The starting design is a 70-residue minibinder against a protein kinase domain-containing protein from Acetobacteraceae.

Target: MMRIMTASVFKRFPKRCDFESALTAKGYTHNPAGGSGGSIFMHANRDLVWKIADDPATAEFADLLASGWTDPAAPRVFLASPKGMPYSVLAMEKLNPLTFGCNWYTWYMQDYVAMKGSPHTDPYGASAVLNFLRGEAHKRHVNLDVQPQNVMIRRGSPSQIVLFDPFY

Starting design: MELKLISKSFAEDVEKRIEKFGDPQNVLLRIKNSDEYIKDVVKEKFGEGYPESDFSAIKELIDELMDFIN

Modelled complex:
Amino acid sequence: MMRIMTASVFKRFPKRCDFESALTAKGYTHNPAGGSGGSIFMHANRDLVWKIADDPATAEFADLLASGWTDPAAPRVFLASPKGMPYSVLAMEKLNPLTFGCNWYTWYMQDYVAMKGSPHTDPYGASAVLNFLRGEAHKRHVNLDVQPQNVMIRRGSPSQIVLFDPFY
Amino acid sequence: MELKLISKSFAEDVEKRIEKFGDPQNVLLRIKNSDEYIKDVVKEKFGEGYPESDFSAIKELIDELMDFIN
């Protein structure tokens, strides 16, 4: 079933720019959210967000999400393109920007990384999911990138970080 | 190689309906208008405490897919 819908989307929109133009025509605004190789499309009056990208790392993360991986820190993805498509398409929850980015990254570098994934504290509840994603990144030949611009906050759960773009 | 909707069982059910009735547009429209069905699908994937925004986002997704298919 989703194979049929995926084929129709890529048949009608064979190039990344064609799909992005279709989103703009429907009132979505391109948001060049920093740090990723992709484009985020948001609509002020909708709860649905689109991420469009053509880099291999985004394709690997979409594949991981499509495999059924779930975690509180995983983005809620409603649709994900498979690998092998001309570009990656993700339809996902709308998220809020990380407001404690400096504190997050200080902990990540000075405790999590410094202690090789066995940090002294785990104030964001992220140690286990980071260890899992490191393993996945290794297997997929990509790198882990959790700089503040790649980490968001779930709406309605302001203490819940979401790793919405963790591969590069 | 298939896109993953909220759940595998949901994706399979939509495909079965399309096979049975032969009209993807009408199947998607009926699903979009079935609030109880969408609520059950979201509960299956994300649990009982899903936010209203997840429900809204899925309806919006169905709308966009109906438009993009044609």
């Amino acid at each position: 079933m989703m194979r049929i819908m995926t084929a129709s989307v890529f048949k009608r929109f064979p190039k990344r720019c064609d799909f992005e133009s279709a989103l703009t025509a429907k009132g979505y605004t391109h948001n060049p959210a920093g740090g990723s190789g992709g484009s985020i499309f948001m609509h002020a009056n909708r709860d649905l967000v689109w991420k469009i990208a053509d880099d291999p790392a985004t394709a690997e993360f979409a594949d991981l999400l499509a495999s059924g991986w779930t975690d509180p820190a995983a983005p809620r993805v409603f649709l994900a393109s498979p690998k092998g498509m001309p570009y990656s398409v993700l339809a996902m929850e709308k998220l809020n920007p990380l407001t404690f980015g400096c504190n997050w990254y200080t902990w990540y570098m000075q405790d999590y990384v410094a202690m090789k994934g066995s940090p002294h504290t785990d104030p964001y509840g992220a140690s286990a999911v980071l260890n899992f994603l490191r393993g996945e990144a290794h297997k997929r030949h990509v790198n882990l990138d959790v700089q503040p611009q790649n980490v968001m906050i779930r709406r309605g759960s302001p203490s819940q970080i979401v790793l919405f773009d963790p591969f590069y | 190689m298939e896109l993953k909707l909220i759940s595998k069982s949901f994706a399979e059910d939509v495909e079965k309906r399309i096979e049975k009735f032969g009209d993807p547009q009408n199947v998607l429209l009926r699903i979009k208008n079935s609030d109880e069905y969408i609520k059950d699908v979201v509960k299956e994937k994300f649990g009982e405490g899903y936010p209203e925004s997840d429900f809204s986002a899925i309806k919006e997704l169905i709308d966009e897919l109906m438009d993009f298919i044609n």

The binder's fourth helix lies across target L48, W50, F78 and L79, among charged neighbours that include K26, R46, D47 and R76. Its opening loop runs beside target residues 78 to 82 and the target's N-terminus. All structures and binding verdicts here are computed predictions, not measurements.

Mutations always refer to the binder. Each variant is built on the baseline, the best design so far, and compared with it.

## Variant 1

E2R changes a loop residue resting on target R3. E60V removes a fourth-helix glutamate that touches target R46 and L48 and hydrogen-bonds to the backbone of D47 and L48. Does this variant outperform the baseline at binding?

Prediction: No, they perform alike.

The arginine only grazes the target, while the valine keeps the packing against R46 and L48. Losing hydrogen bonds may be offset by removing a negative charge beside target D47.

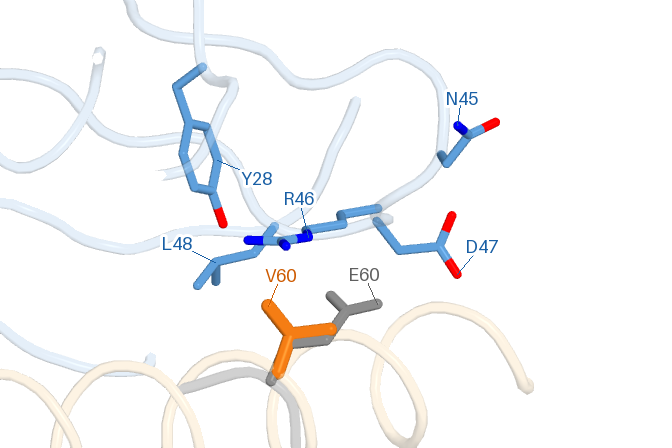
E60V near target R46, D47 and L48, with the old side chain gray, the new one orange and target residues blue. Dashes in these pictures mark polar contacts in a single prediction; a bond that most other predictions lack is treated as absent in the text.

## Variant 2

L5Y replaces a loop leucine touching target M1 and M2, which the site of A11F only brushes. S53H alters a contact with target D47, and N70E changes the last residue, whose backbone bonds to target R12. Do these mutations compromise binding relative to the baseline?

Prediction: No, the variant matches it.

The binder shifts: Y5 reaches target G68, W69 and F132, F11 meets F78, and H53 meets R155. The R12 bond fades, so new contacts may simply balance old ones.

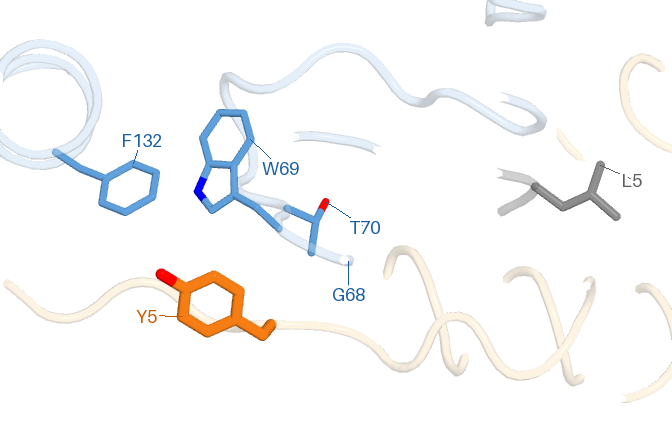
L5Y with target G68, W69, T70 and F132, the old binder laid onto the new pose.

## Variant 3

L5M, E15F and S53I change residues touching target M1, M2 and D47. E64H replaces a fourth-helix glutamate that forms salt bridges with target K26 and R46 and contacts Y28 and W50. Is binding gained or reduced?

Prediction: Greatly reduced.

The model cannot place this binder reliably, leaving no contacts to explain which mutation matters.

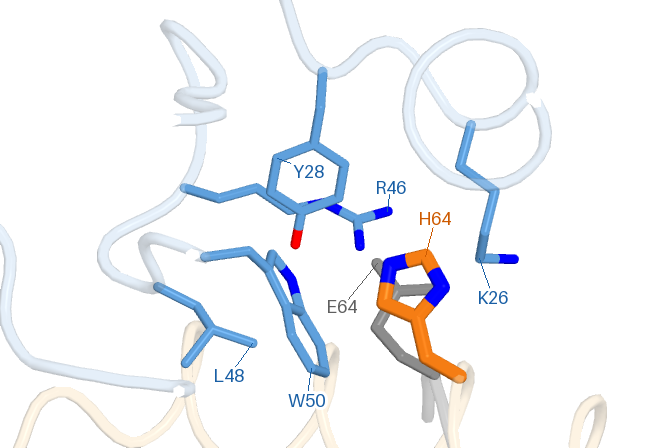
E64H near target K26, Y28, R46 and W50, the variant laid onto the earlier design's pose.

## Variant 4

F68L shrinks a fourth-helix ring lying against target F13, F19, L23, K26 and W50. L3I changes a loop residue touching target M2, T6 and residues 79 to 81. E60Q neutralizes the glutamate beside target D47, and K45F replaces a lysine skimming target G68 and T70. Does this variant outperform the baseline?

Prediction: No, it underperforms.

Binder L68 no longer reaches target L23 or W50, and I3 trades its partners for G68. Q60 loses target L48, and F45 finds no lasting partner. Thinner hydrophobic packing is a plausible cause.

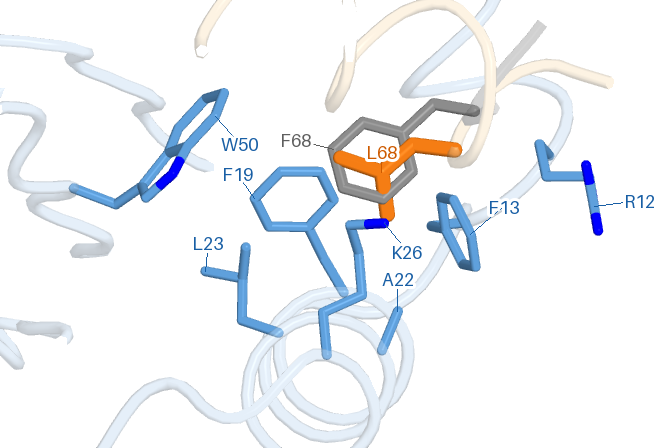
F68L among target F13, F19, A22, L23, K26 and W50.

## Variant 5

M1I changes the first residue, which rests on target P82. L61E puts a charge in place of a fourth-helix leucine surrounded by target L48, W50, F78 and L79. Does this pair compromise binding?

Prediction: Yes, severely.

No dependable pose emerges. Burying a carboxylate among hydrophobic side chains is costly, making L61E the likelier cause, though it is not tested alone.

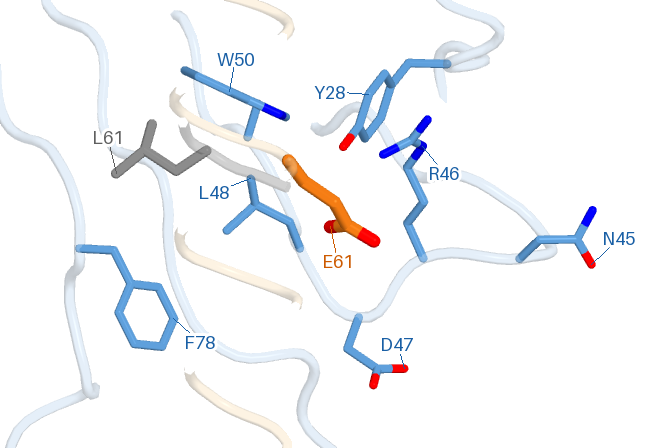
L61E near target L48, W50 and F78.

## Variant 6

L5Q and E15Q alter contacts at the target's N-terminus. E60S shortens the glutamate beside target D47, and E64H again removes the acid paired with target K26 and R46. Is binding gained or reduced?

Prediction: Neither; it is essentially unchanged.

Binder H64 retains the contacts with target K26, Y28, R46 and W50, and S60 hydrogen-bonds to R46. Q15 moves to target I4, while Q5 loses steady contact. The salt bridges at 64 appear dispensable here, and E64H alone probably does not explain variant 3.

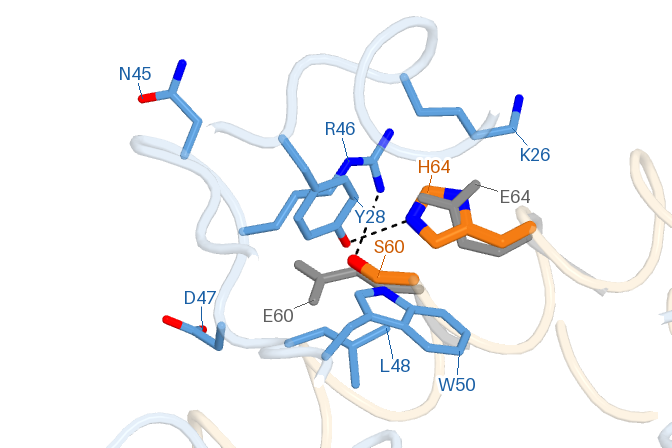
E64H and E60S beside target K26, Y28, R46, D47, L48 and W50.

## Variant 7

D63E lengthens a fourth-helix residue with no regular target partner. E64I puts a branched hydrocarbon where glutamate touches target K26, Y28, R46 and W50. Does this variant outperform the baseline?

Prediction: Yes, by a wide margin. It becomes the baseline.

Binder I64 sits against target Y28 and W50, whose rings plausibly suit a nonpolar neighbour, while E63 still has no steady contact. Binder E60 turns from target D47 to bond with Y28, L5 gains L79, and I6 pairs its backbone with F78. These adjustments could all contribute.

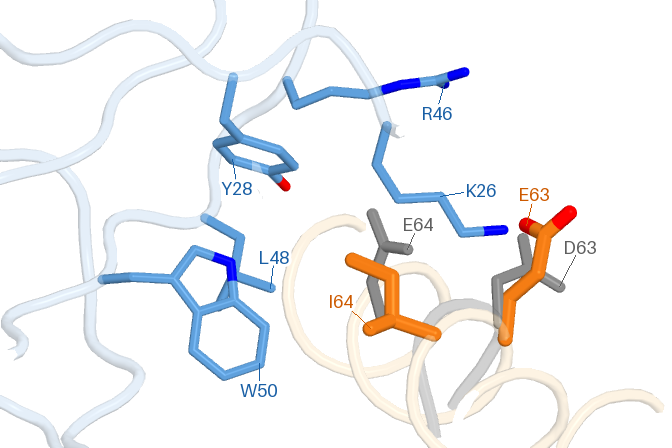
E64I and D63E near target K26, Y28, R46 and W50.

## Variant 8

L5V shortens the loop leucine, now against target M2 and L79. I18L reshapes a first-helix residue that just reaches target I4 and M5. Do they compromise binding?

Prediction: Yes, heavily.

Neither new side chain holds a contact. The pose moves, and binder L3 loses target T6 and L79, suggesting that these modest swaps together unsettle the opening loop.

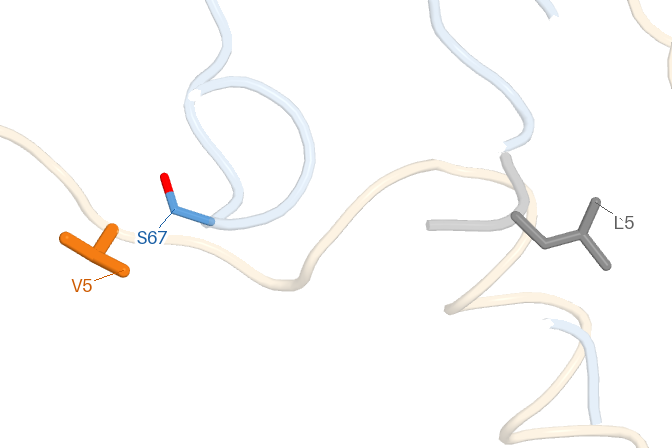
L5V near target S67, the old binder laid onto the new pose.

## Variant 9

L28E charges a second-helix position at the edge of target M5. N70M replaces the terminal asparagine that hydrogen-bonds to target R12. Is binding gained or reduced?

Prediction: Sharply reduced.

Both positions lose touch with the target, the binder shifts, and its L3 again leaves target T6 and L79. Since position 70 accepts glutamate in variant 2, L28E is the stronger suspect, perhaps through the binder's own packing.

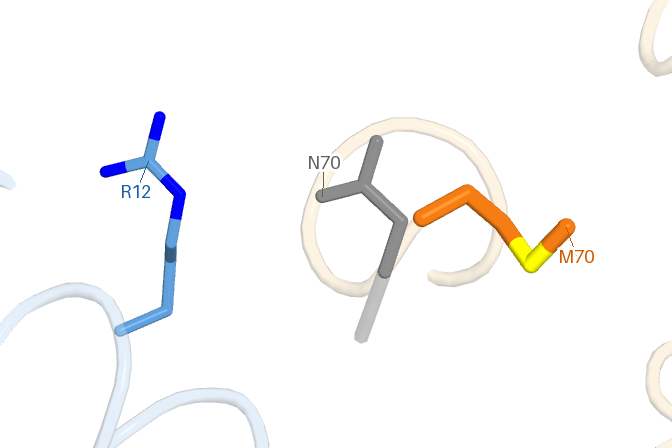
N70M beside target R12.

## Variant 10

L61F enlarges the leucine on target W50, F78 and L79. L65I and L28I reshape residues near target M5, and E15G removes a side chain touching target M1. Does this variant outperform the baseline?

Prediction: No, it falls far short.

Binder F61 adds target M5, L48 and A91, and I65 keeps M5, but G15 and I28 contribute little contact. The pose shifts and the opening loop loses hydrogen bonds to target T6 and A80. The larger ring may displace the binder, or glycine may weaken its first helix.

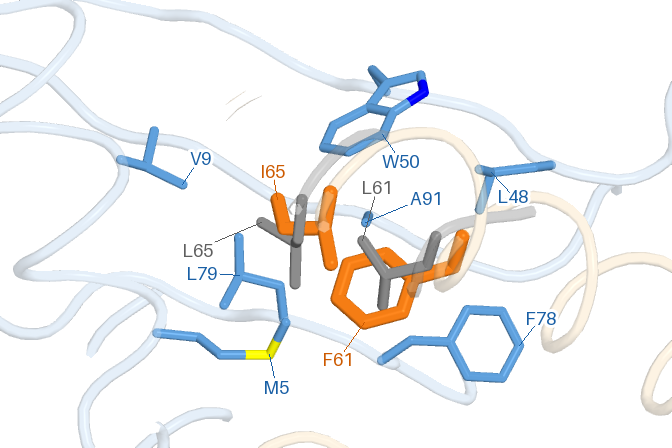
L61F and L65I among target M5, L48, W50, F78, L79 and A91.

## Variant 11

E2I replaces a glutamate in only light contact with the target. L5F enlarges the leucine touching target M2 and L79. Do these loop mutations compromise binding?

Prediction: Yes, they do.

Binder F5 lies against target M5 and L79, and I2 brushes A80 and S81. Other contacts are gained too, so the contacts do not explain the decline.

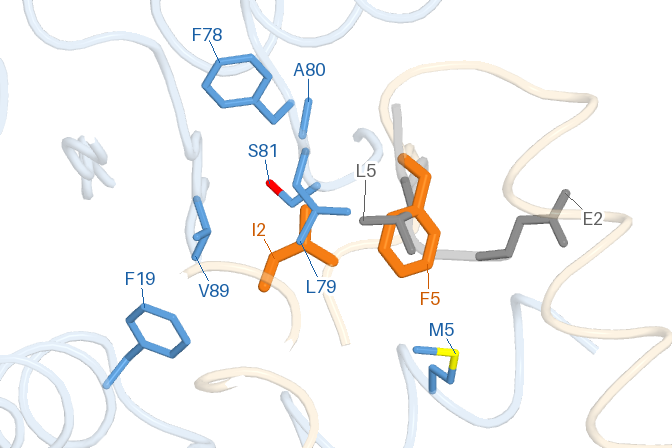
E2I and L5F near target M5, L79, A80 and S81, the old binder laid onto the new pose.

## Variant 12

I64D returns an acid to the position against target Y28 and W50. E2S shortens the lightly engaged loop glutamate. In the third helix, V42L changes a residue without steady contact, and F46Y adds a hydroxyl to the ring on target R76 and F78. Is binding gained or reduced?

Prediction: Gained. This is the new baseline.

Binder D64 forms salt bridges with target K26 and R46 and hydrogen bonds with Y28 and W50. S2 settles on target M2 and R3, Y46 keeps its partners, and L42 stays out of contact. Aspartate seems to suit the polar groups around 64, as isoleucine may suit the rings, but all four mutations share the result.

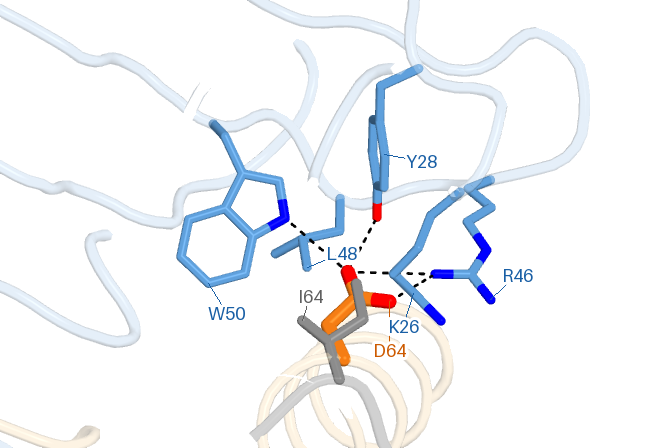
I64D with target K26, Y28, R46 and W50.

## Variant 13

E19G removes a first-helix side chain grazing target I4. F68D swaps an acid for the ring enclosed by target F13, F19, A22, L23, K26 and W50. Does this variant outperform the baseline?

Prediction: No, it does worse.

Binder D68 pairs with target K26 and still touches F13, but leaves the rest of the pocket. G19 remains marginal, and binder L3 loses target M5 and T6. A salt bridge seems a poor exchange for aromatic packing.

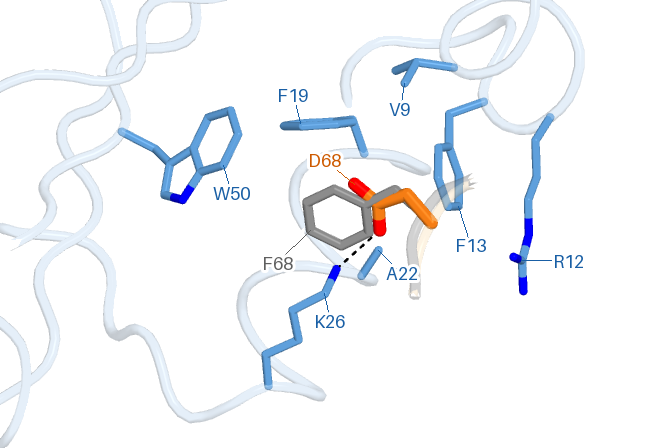
F68D among target F13, F19, A22, K26 and W50.

## Variant 14

L5V again shortens the leucine on target M2 and L79, now with N70Y at the terminus, whose backbone bonds to target R12. Does this pair compromise binding?

Prediction: No, it keeps level with the baseline.

Binder V5 finds target L65, A66 and V77, while Y70 only skims R12. Binder L3 loses target M5 and T6 here too, so that loss does not always bring a penalty. The effect of L5V apparently depends on the surrounding sequence.

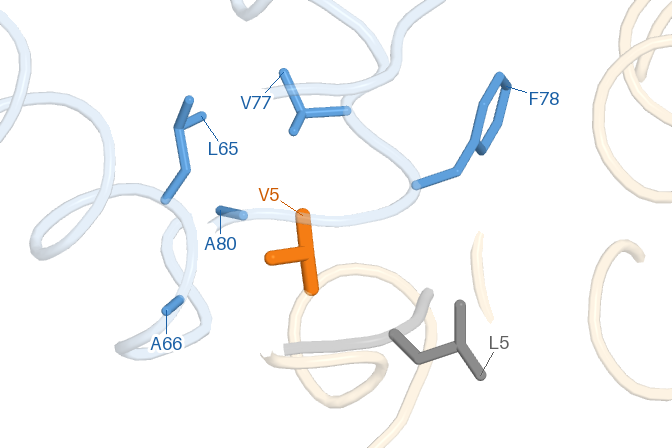
L5V near target L65, A66 and V77, the old binder laid onto the new pose.

## Variant 15

D64Q neutralizes the aspartate linked to target K26, Y28, R46 and W50. D67E lengthens a nearby acid bonded to target K26 and R12. S2E changes the serine on target M2 and R3, and L28I changes a leucine now without steady contact. Is binding gained or reduced?

Prediction: Much reduced.

Binder Q64 retains only packing on target K26 and W50. E67 keeps its salt bridge but loses R12, and E2 disengages, although I28 reaches target M1 and M5. The dismantled polar network may account for part of the drop.

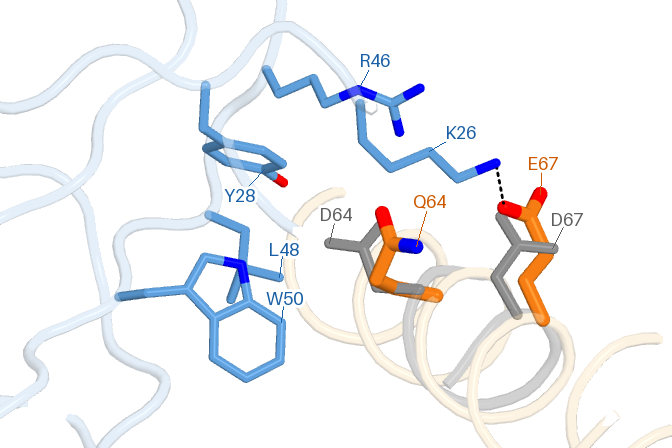
D64Q and D67E near target K26, Y28, R46 and W50.

## Variant 16

L3Y enlarges the loop leucine against target M5, T6, L79 and S81, and L5V shortens the one on M2 and L79. A11E adds an acid near the target's N-terminus, and D54E lengthens the partner of target R76. Does this variant outperform the baseline?

Prediction: No, it is far weaker.

Binder Y3 has no stable contact, V5 hardly reaches target T70, and the loop's backbone bonds to target F78 and A80 disappear. E54 keeps its salt bridge and E11 engages target M1 and M2, so the displaced loop is the likelier problem.

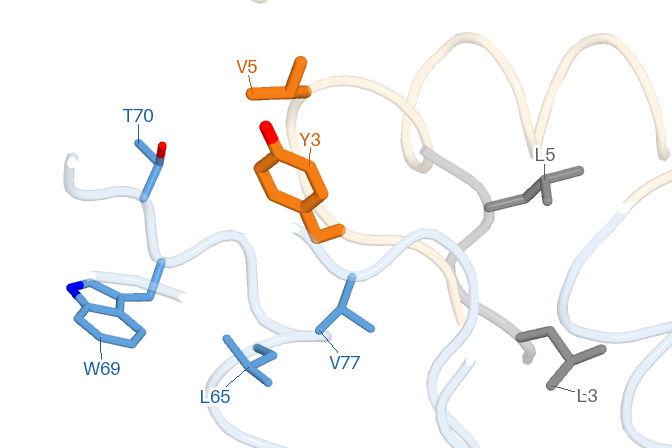
L3Y and L5V near target L65, W69, T70 and V77, the old binder laid onto the new pose.

## Variant 17

A11T changes the first-helix alanine brushing target M1 and M2. K45R replaces a third-helix lysine that just reaches target T70. Do they compromise binding?

Prediction: No, they improve it, and both are kept.

Binder R45 hydrogen-bonds to target T70 and the backbone of W69, plausibly because arginine offers more reach and more donors. T11 has no steady contact, though an indirect effect remains possible. Binder M1 also gains a bond to target T6.

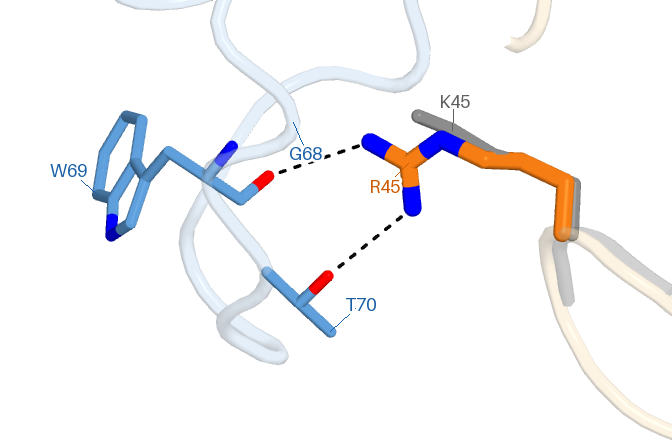
K45R beside target G68, W69 and T70.

## What the target wants

Variant 17 is the best design overall, predicted to bind far better than the start, with a confidently modelled interface. It carries E2S, A11T, V42L, K45R, F46Y, D63E and E64D.

Final design: MSLKLISKSFTEDVEKRIEKFGDPQNVLLRIKNSDEYIKDVLKERYGEGYPESDFSAIKELIEDLMDFIN

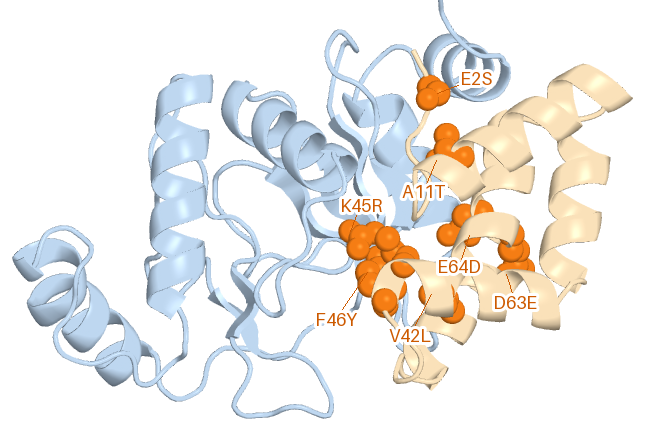
The final complex, with the target pale blue, the binder pale orange and side chains that differ from the start as orange spheres.

The predictions favor a hydrophobic centre on the binder's fourth helix: leucine at 61 against target L48, W50, F78 and L79, and phenylalanine at 68 in the pocket around target F13 and F19. At binder position 64, both isoleucine and aspartate appear in improved designs, the latter bonding to target K26, Y28, R46 and W50.

Around this centre, the favored design places D54 against target R76, D67 against target K26, and R45 beside target W69 and T70. Its opening loop keeps leucine at 3 and backbone pairing with target F78 and A80. Binder positions 60 and 70 appear more forgiving.

The predictions argue against acids at binder positions 61 and 68, a larger residue at 61, a smaller one at 68, and replacing L3 or L28. Every variant changes several residues, so these preferences remain inferences.